The site on this target mixes charge and grease. Acidic and basic side chains sit close together on neighbouring helices, with small polar, small nonpolar and aromatic residues between them. A binder has to match each charge with its opposite while still covering the uncharged patches, and a side chain that suits one spot may be wrong a single turn away.

The target is 6,7-dimethyl-8-ribityllumazine synthase from Alphaproteobacteria, an enzyme of riboflavin biosynthesis. The complexes described here are modelled and the outcomes are predicted from those models; neither is measured, and whether any of these designs binds in reality is unknown.

Target sequence: MNKVLIVEATLHPDTADALSSAVRFVLEQNGIEYERVQVSGIFEIPAAVSIALDAFDYDGAIVVGSLIGQESITLNTIYQECARGVNDISIHFSLPIGFGIFMVENEAQALEQASAIGKQAATCCLELIKIKNLYQSFHNDSGSGYKN

Starting antibody, heavy-chain and light-chain variable domains: VH: EVQLQQSGPELVQPGASVKISCKTSGYDFDANSIHWVKQSHGKSLEWIGGIKPDDGETSYKQSFKDKATLTVDKSSSTAYMELNSLTSEDSAVYYCATAGHIYWGQGTLVTVSA VL: DILLTQSPAILSVSPGERVSFSCRASQSIDTYLHWFQQRINGSPRLLIEYATTSLSGIPSRFSGSGSGTDFTLTINSVESEDIADYYCQQKKEDPRTFGSGTKLEIK

Here is the predicted structure of the unmutated complex.
Amino acid sequence: MNKVLIVEATLHPDTADALSSAVRFVLEQNGIEYERVQVSGIFEIPAAVSIALDAFDYDGAIVVGSLIGQESITLNTIYQECARGVNDISIHFSLPIGFGIFMVENEAQALEQASAIGKQAATCCLELIKIKNLYQSFHNDSGSGYKN
Amino acid sequence: EVQLQQSGPELVQPGASVKISCKTSGYDFDANSIHWVKQSHGKSLEWIGGIKPDDGETSYKQSFKDKATLTVDKSSSTAYMELNSLTSEDSAVYYCATAGHIYWGQGTLVTVSA
Amino acid sequence: DILLTQSPAILSVSPGERVSFSCRASQSIDTYLHWFQQRINGSPRLLIEYATTSLSGIPSRFSGSGSGTDFTLTINSVESEDIADYYCQQKKEDPRTFGSGTKLEIK
Repeated sequence: MNKVLIVEATLHPDTADALSSAVRFVLEQNGIEYERVQVSGIFEIPAAVSIALDAFDYDGAIVVGSLIGQESITLNTIYQECARGVNDISIHFSLPIGFGIFMVENEAQALEQASAIGKQAATCCLELIKIKNLYQSFHNDSGSGYKN
Repeated sequence: EVQLQQSGPELVQPGASVKISCKTSGYDFDANSIHWVKQSHGKSLEWIGGIKPDDGETSYKQSFKDKATLTVDKSSSTAYMELNSLTSEDSAVYYCATAGHIYWGQGTLVTVSA
Repeated sequence: DILLTQSPAILSVSPGERVSFSCRASQSIDTYLHWFQQRINGSPRLLIEYATTSLSGIPSRFSGSGSGTDFTLTINSVESEDIADYYCQQKKEDPRTFGSGTKLEIK
């Protein structure tokens, strides 16, 4: 049974709810179980994923959150470090991760995009799970388990 | 374009119930909460509650828990608020608003008269 | 419930003047404070979200500041179209609450 971790940044709660709803819609339509972890901002997301992976096994993860505000060096750095950290975890652990983190100027823009972004992140995660399962079946057919 | 179109004014007698509709368009209704706000004549705004269409989860201000019932119809992208056991203190304009309170309906006047 | 206290109840100013609206929370709400404009017979209109962020289409003369418990909405040069009631709202926790409002009048 597939189980996916959803890590949600909730600094902007209404946008976070919209992202989460979109992700959960896709997962439920595909019969995928999930667990939710909430953090304050997107900077905490890579650490939350890493901590959860140390404790439990997941077939994939989906990270969602928004940065809302005027462009600045601080906001760009937070976004870039989050994206880098999430990508590093995905590659290092061969873990499917759907990425639904984005930057906008205000919450109206965030709410306009949230549903599509959340659904796309979930869909990408499920596609990567299928790729991983395919290549694990080749290992199982060869008499050995999946290796990173 | 996001639009919230509310049902028209209601004139009702004390003790009756009323159901206000809020038809939405231009955004993903299922993923976004709808909130309801009361404004008595010449007075401030008062949050009544909100509903998440995806699972029907509701949150109410305590003073409205026994007064208001929030529901949605996802097939028509319409939110509803039912007010029961109306008294003169329930006479107000009632608004629906999207998540974040960014877009608002035009308001529905409810008048409770003897 | 988090109480929002707006002061003064009425601001009377001349066109072109700078005005400030005060909103104070009964406990810290970080930056979860939003400002609304309501013209006569109109629906509320969100001006400023999260204390300082203006929505698209809001005139640049409007700005917000503050965090924690003390918040300010400023109009740096009042225009006649700015005649309205102004409300602050917190979304830190449910129940979401509004201030009592400040009426802006032109002398």

Residues are numbered sequentially along each chain, not by an antibody scheme. In the starting model, heavy-chain Asp28 pairs with target Lys119 and hydrogen-bonds to Ser115, heavy-chain Lys52 pairs with target Asp17, and heavy-chain Asp54 reaches target Ser21 and Arg24. Heavy-chain Ile102 lies against target Glu107 and Ala108. From the light chain, Lys91 forms salt bridges with target Asp14 and Glu107, and Arg96 with Asp14. Each round below changes one residue of the running best, which at first is this starting antibody.

The first round places histidine in place of heavy-chain Ala31, in the first heavy-chain loop (CDR-H1). The alanine makes only slight contact with target Asp17, Ala18, Ser21 and Ser115. Under the histidine variant, interaction with the target is predicted to be favoured, and the edit is carried forward. In the model His31 hydrogen-bonds to Ser21 and lies against Ser21, Ala22, Phe25 and Ser115. The likely reason is size combined with polarity: the larger side chain covers more of the helix surface and can also satisfy a serine.

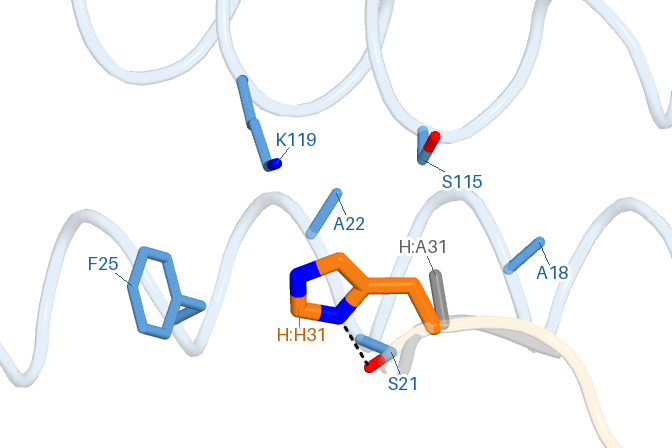
Histidine in place of heavy-chain Ala31, with the old side chain in gray, the new one in orange and target residues, including Ser21, Phe25 and Ser115, in blue. The close-ups each come from a single predicted structure, whose polar contacts are dashed; only those that persist from model to model count as bonds in the text.

The next round places proline in place of heavy-chain Asp30, also in CDR-H1. This aspartate only grazes target Ser21. The complex formed with the proline variant is predicted to be looser than with the running best, so Asp30 stays. Pro30 grazes Ser21 just as the aspartate does, while neighbouring Asp28 no longer packs against Ser115. Proline is rigid and may disturb the loop, but the contacts explain this result only in part.

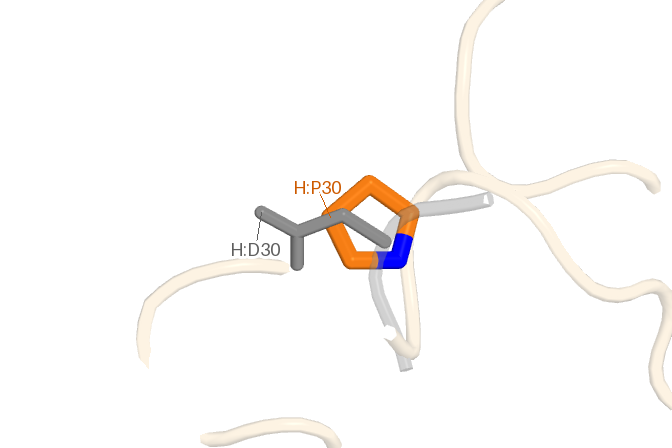
Proline in place of heavy-chain Asp30; no target residue is close enough to be drawn.

Threonine then goes in place of heavy-chain Asp28, the CDR-H1 residue that forms a salt bridge with target Lys119 and both hydrogen-bonds to and packs on Ser115. Once threonine is introduced, the binder is predicted to become a much weaker one, and the edit is dropped. Thr28 hardly meets Ser115 and has no contact with Lys119. Heavy-chain Asp30 and Asn32 pick up hydrogen bonds, to Ser115 and to the backbone of Leu111, but heavy-chain Asp54 loses both its hydrogen bond to Ser21 and its salt bridge with Arg24. The loss probably stems largely from removing a negative charge that faces a lysine.

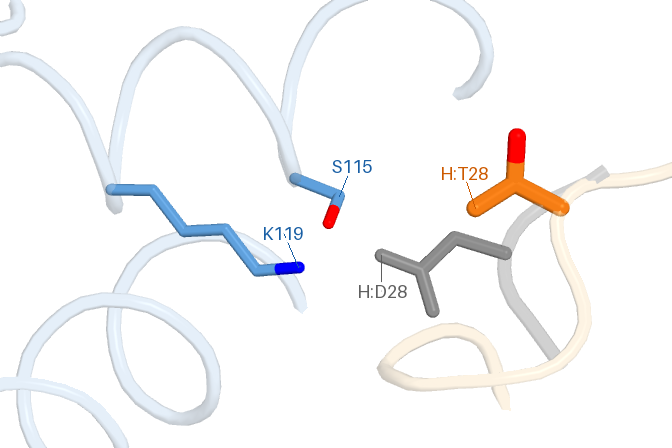
Threonine in place of heavy-chain Asp28, shown with target Ser115 and Lys119.

In the following round, tyrosine takes the place of heavy-chain Asp54, in the second heavy-chain loop (CDR-H2). The aspartate hydrogen-bonds to target Ser21, packs on it, and forms a salt bridge with Arg24. Record for tyrosine at heavy-chain 54. Predicted outcome: gain of affinity, and the edit joins the running best. Tyr54 gives up the salt bridge and the serine, and instead packs on Arg24, Phe25 and Glu28 and hydrogen-bonds to Glu28. A broad aromatic side chain probably suits this stretch, which includes a phenylalanine, better than a short acid does.

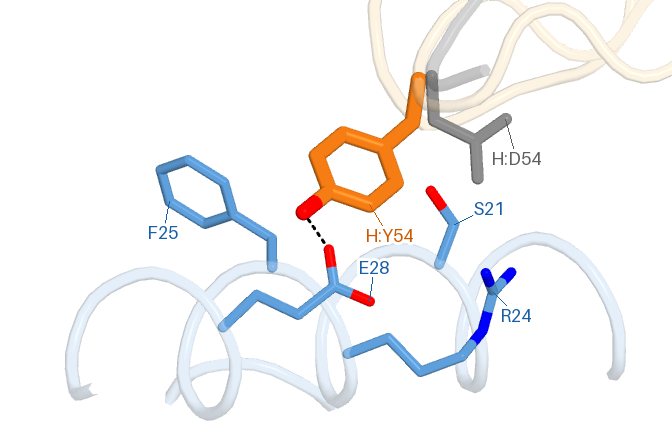
Tyrosine in place of heavy-chain Asp54, shown with target Ser21, Arg24, Phe25 and Glu28.

Phenylalanine now replaces heavy-chain Tyr54, which removes only the hydroxyl group. The tyrosine packs on target Arg24, Phe25 and Glu28 and hydrogen-bonds to Glu28. Under the phenylalanine variant, interaction with the target is predicted to be essentially unaffected, and Tyr54 is kept. Phe54 packs on the same three residues and on Ser21, without the hydrogen bond, while heavy-chain Ala99 gains packing on Asp14. The aromatic ring therefore seems to matter more here than the hydroxyl.

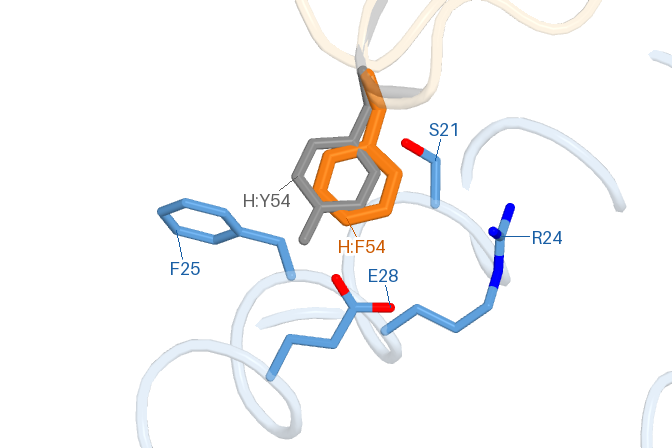
Phenylalanine in place of heavy-chain Tyr54, shown with target Ser21, Arg24, Phe25 and Glu28.

Attention moves to the light chain, with arginine in place of Tyr50 in its second loop (CDR-L2). The tyrosine packs on target His12 and Glu107 and hydrogen-bonds to Glu107. The complex bearing arginine is predicted to be about as tight as the running best, which stays unchanged. Arg50 hydrogen-bonds to His12 and to the backbone of Leu11, but the model shows no salt bridge with Glu107. Several heavy-chain contacts around Leu111, Asp14 and Asp17 also shift. The new hydrogen bonds probably do no more than offset the contacts given up.

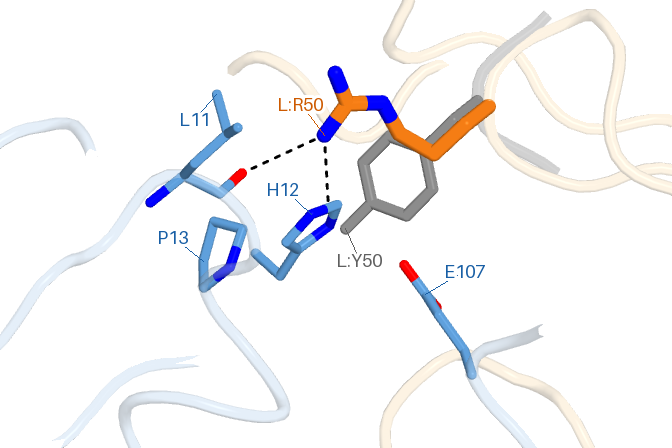
Arginine in place of light-chain Tyr50, shown with target Leu11, His12, Pro13 and Glu107.

The same light-chain Tyr50, with its contacts to target His12 and Glu107, is next exchanged for methionine. Once methionine is introduced, the binder is predicted to become neither noticeably tighter nor weaker, and Tyr50 remains. Met50 only brushes His12, and the hydrogen bond to Glu107 is gone. Since a charged and an uncharged replacement both come out level, this position probably contributes little to predicted affinity.

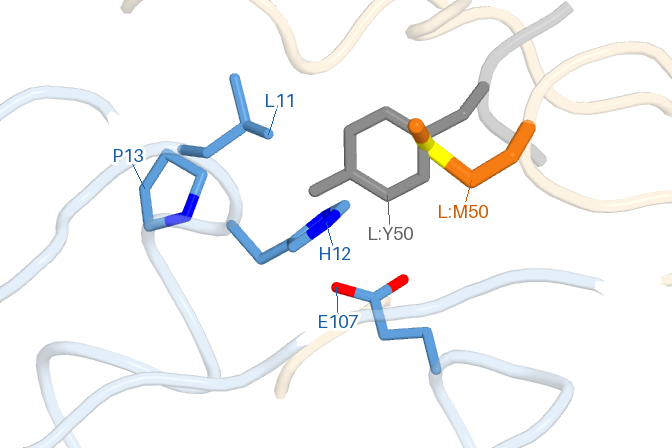
Methionine in place of light-chain Tyr50, shown with target Leu11, His12, Pro13 and Glu107.

Aspartate then takes the place of heavy-chain Ile102, in the third heavy-chain loop (CDR-H3). In the running best the isoleucine packs on target Glu107, Ala108 and Leu111. Record for aspartate at heavy-chain 102. Predicted outcome: large loss of affinity, and the isoleucine is retained. Asp102 barely meets Ala108. Nearby, Ala99 exchanges its packing on Leu111 for packing on Asp14, and the backbone of Gly100 loses its hydrogen bond to Asp14. A charged side chain is a poor substitute for a greasy one against alanine and leucine, and a negative one near Glu107 is probably worse still.

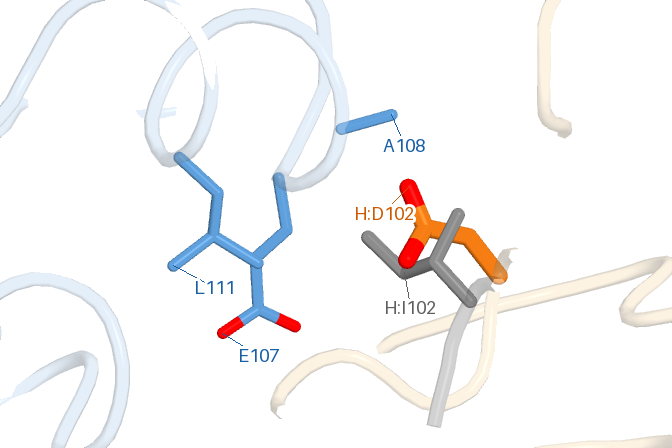
Aspartate in place of heavy-chain Ile102, shown with target Glu107, Ala108 and Leu111.

Back in CDR-H2, glutamate replaces heavy-chain Asp55, which forms a salt bridge with target Arg24. Under the glutamate variant, interaction with the target is predicted to be favoured, and the edit is carried forward. Glu55 keeps the salt bridge, packs on Arg24, and adds a hydrogen bond to Ser21 as well as packing on it, while neighbouring Tyr54 no longer packs on Arg24. The charge is the same but the side chain is longer, and the extra reach probably accounts for the added contacts.

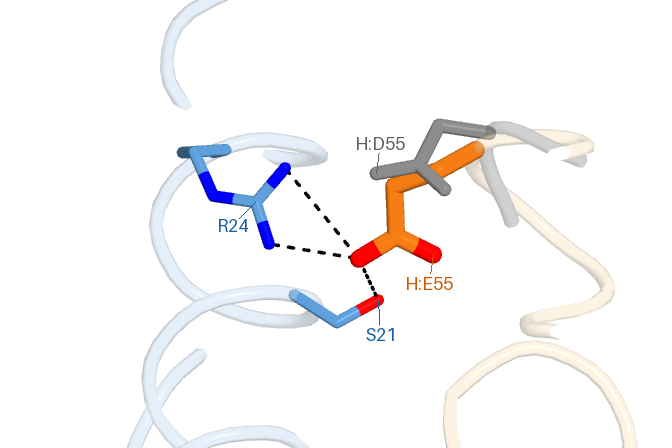
Glutamate in place of heavy-chain Asp55, shown with target Ser21 and Arg24.

Leucine is then tried in place of heavy-chain His31, which hydrogen-bonds to target Ser21 and packs on Ser21, Ala22, Phe25 and Ser115. The complex bearing leucine is predicted to be looser than with the running best, and His31 stays. Leu31 packs on the same four residues but has no hydrogen bond to Ser21. Asn32 gains a hydrogen bond to Ser115 as Asp28 loses its own. With the packing preserved, the lost polarity is the likelier cause.

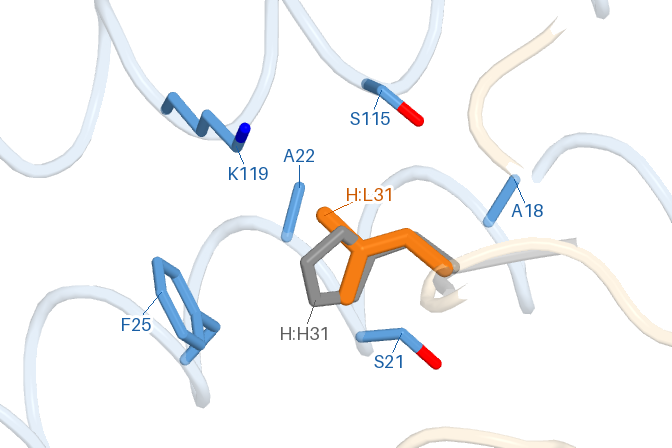
Leucine in place of heavy-chain His31, shown with target residues including Ser21, Ala22, Phe25 and Ser115.

Valine next replaces heavy-chain Ile102, which in the current running best packs on target Ala108. Once valine is introduced, the binder is predicted to become neither clearly tighter nor weaker, so the isoleucine remains. Val102 packs on Ala108 in the same way. The two side chains are both nonpolar and differ by one carbon, which probably explains the tie.

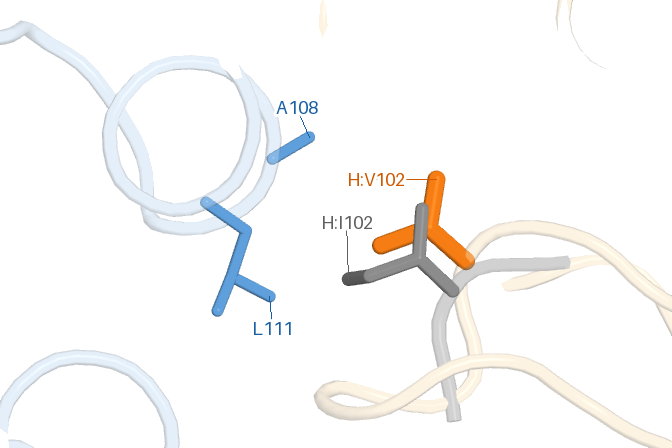
Valine in place of heavy-chain Ile102, shown with target Ala108 and Leu111.

Tyrosine now goes in place of heavy-chain Glu55, which forms a salt bridge with target Arg24, hydrogen-bonds to Ser21 and packs on both. Record for tyrosine at heavy-chain 55. Predicted outcome: loss of affinity, and Glu55 is kept. Tyr55 packs on Ser21, Arg24 and Glu28 and hydrogen-bonds to Glu28, while Tyr54 loses its own hydrogen bond to Glu28. What goes missing is the negative charge opposite Arg24, and that is the probable reason.

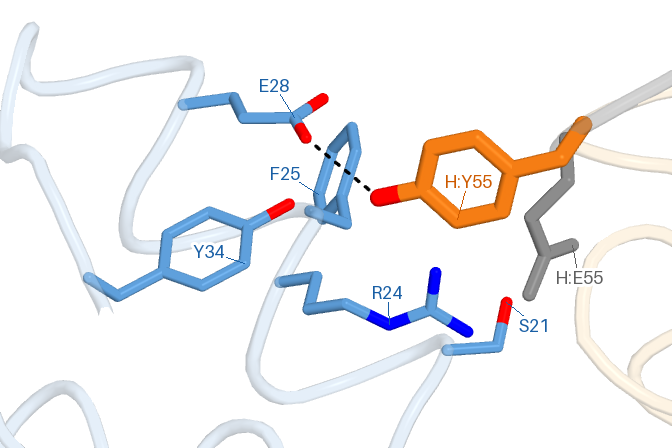
Tyrosine in place of heavy-chain Glu55, shown with target residues including Ser21, Arg24, Phe25 and Glu28.

On the light chain, leucine replaces Ser54 in CDR-L2, a residue that makes only marginal contact with target Asn106. Under the leucine variant, interaction with the target is predicted to be much the same, and Ser54 stays. Leu54 makes no lasting contact with the target. With so little contact before or after, a level result is unsurprising.

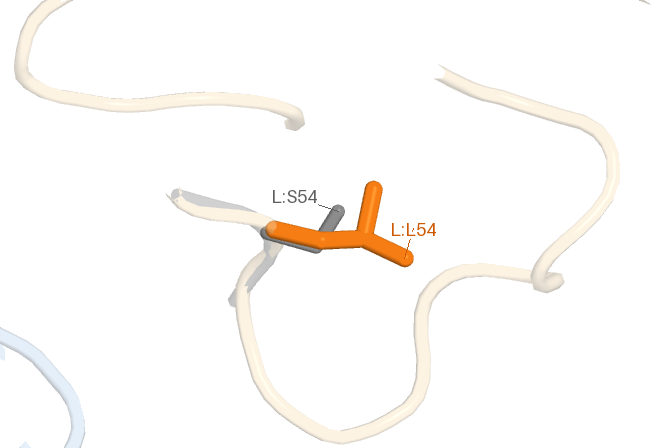
Leucine in place of light-chain Ser54; no target residue is close enough to be drawn.

Histidine then replaces light-chain Tyr32, in the first light-chain loop (CDR-L1). The tyrosine side chain hydrogen-bonds to the backbone of target Leu11 and packs on Pro13. The complex bearing histidine is predicted to be no different from the running best, and Tyr32 is kept. His32 only skims Leu11 and Pro13. The contacts do not show why losing the hydrogen bond costs so little.

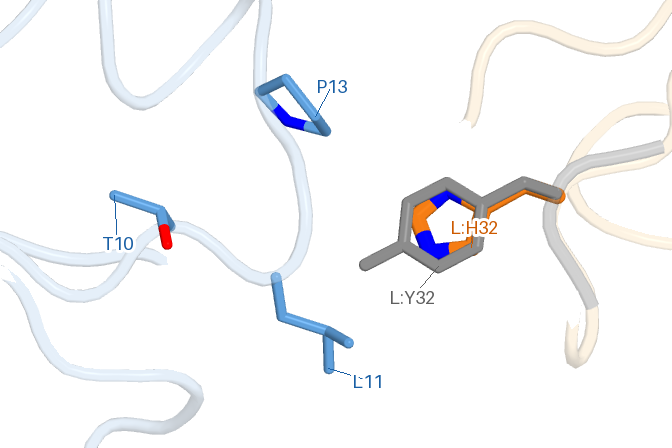
Histidine in place of light-chain Tyr32, shown with target Thr10, Leu11 and Pro13.

The overall best design is therefore the starting antibody with three heavy-chain edits: His31, Tyr54 and Glu55. It is predicted to bind far better than the start.

Final antibody, heavy-chain and light-chain variable domains: VH: EVQLQQSGPELVQPGASVKISCKTSGYDFDHNSIHWVKQSHGKSLEWIGGIKPYEGETSYKQSFKDKATLTVDKSSSTAYMELNSLTSEDSAVYYCATAGHIYWGQGTLVTVSA VL: DILLTQSPAILSVSPGERVSFSCRASQSIDTYLHWFQQRINGSPRLLIEYATTSLSGIPSRFSGSGSGTDFTLTINSVESEDIADYYCQQKKEDPRTFGSGTKLEIK

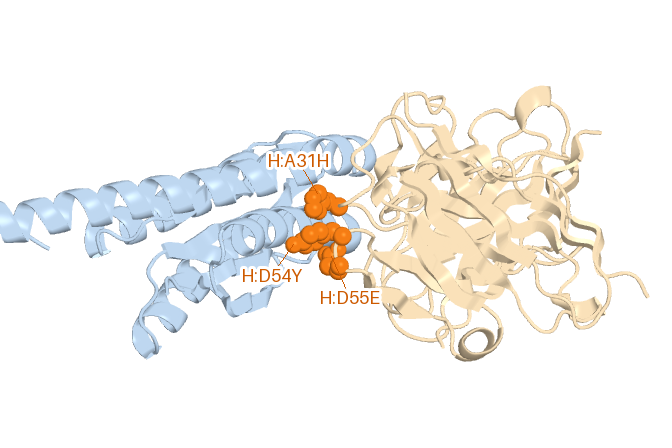
The whole final complex, with the target in pale blue, the binder in pale orange and the side chains that differ from the start as orange spheres.

What this target wants, as far as the predictions go, is a heavy chain matched closely to its helices. Heavy-chain position 28 favors an acid facing Lys119 and Ser115; threonine, the only replacement tried, is much weaker. Position 31 favors a side chain that is both large and polar, since histidine beats alanine for size and leucine for polarity. Position 54 favors an aromatic ring over Phe25 and Glu28, with or without a hydroxyl. Position 55 favors a long acid opposite Arg24: glutamate outranks both the shorter aspartate and the uncharged tyrosine. Position 102 needs a branched nonpolar side chain against Ala108, and either isoleucine or valine serves.

The predictions advise against an acid at heavy-chain 102, near Glu107, and against proline at heavy-chain 30, though the cause there is less certain. Light-chain positions 32, 50 and 54 tolerate the changes tried and offer no predicted gain. Heavy-chain Lys52 and light-chain Lys91 and Arg96 form salt bridges with target acids in the final model, so keeping them basic is sensible, but no round tests them.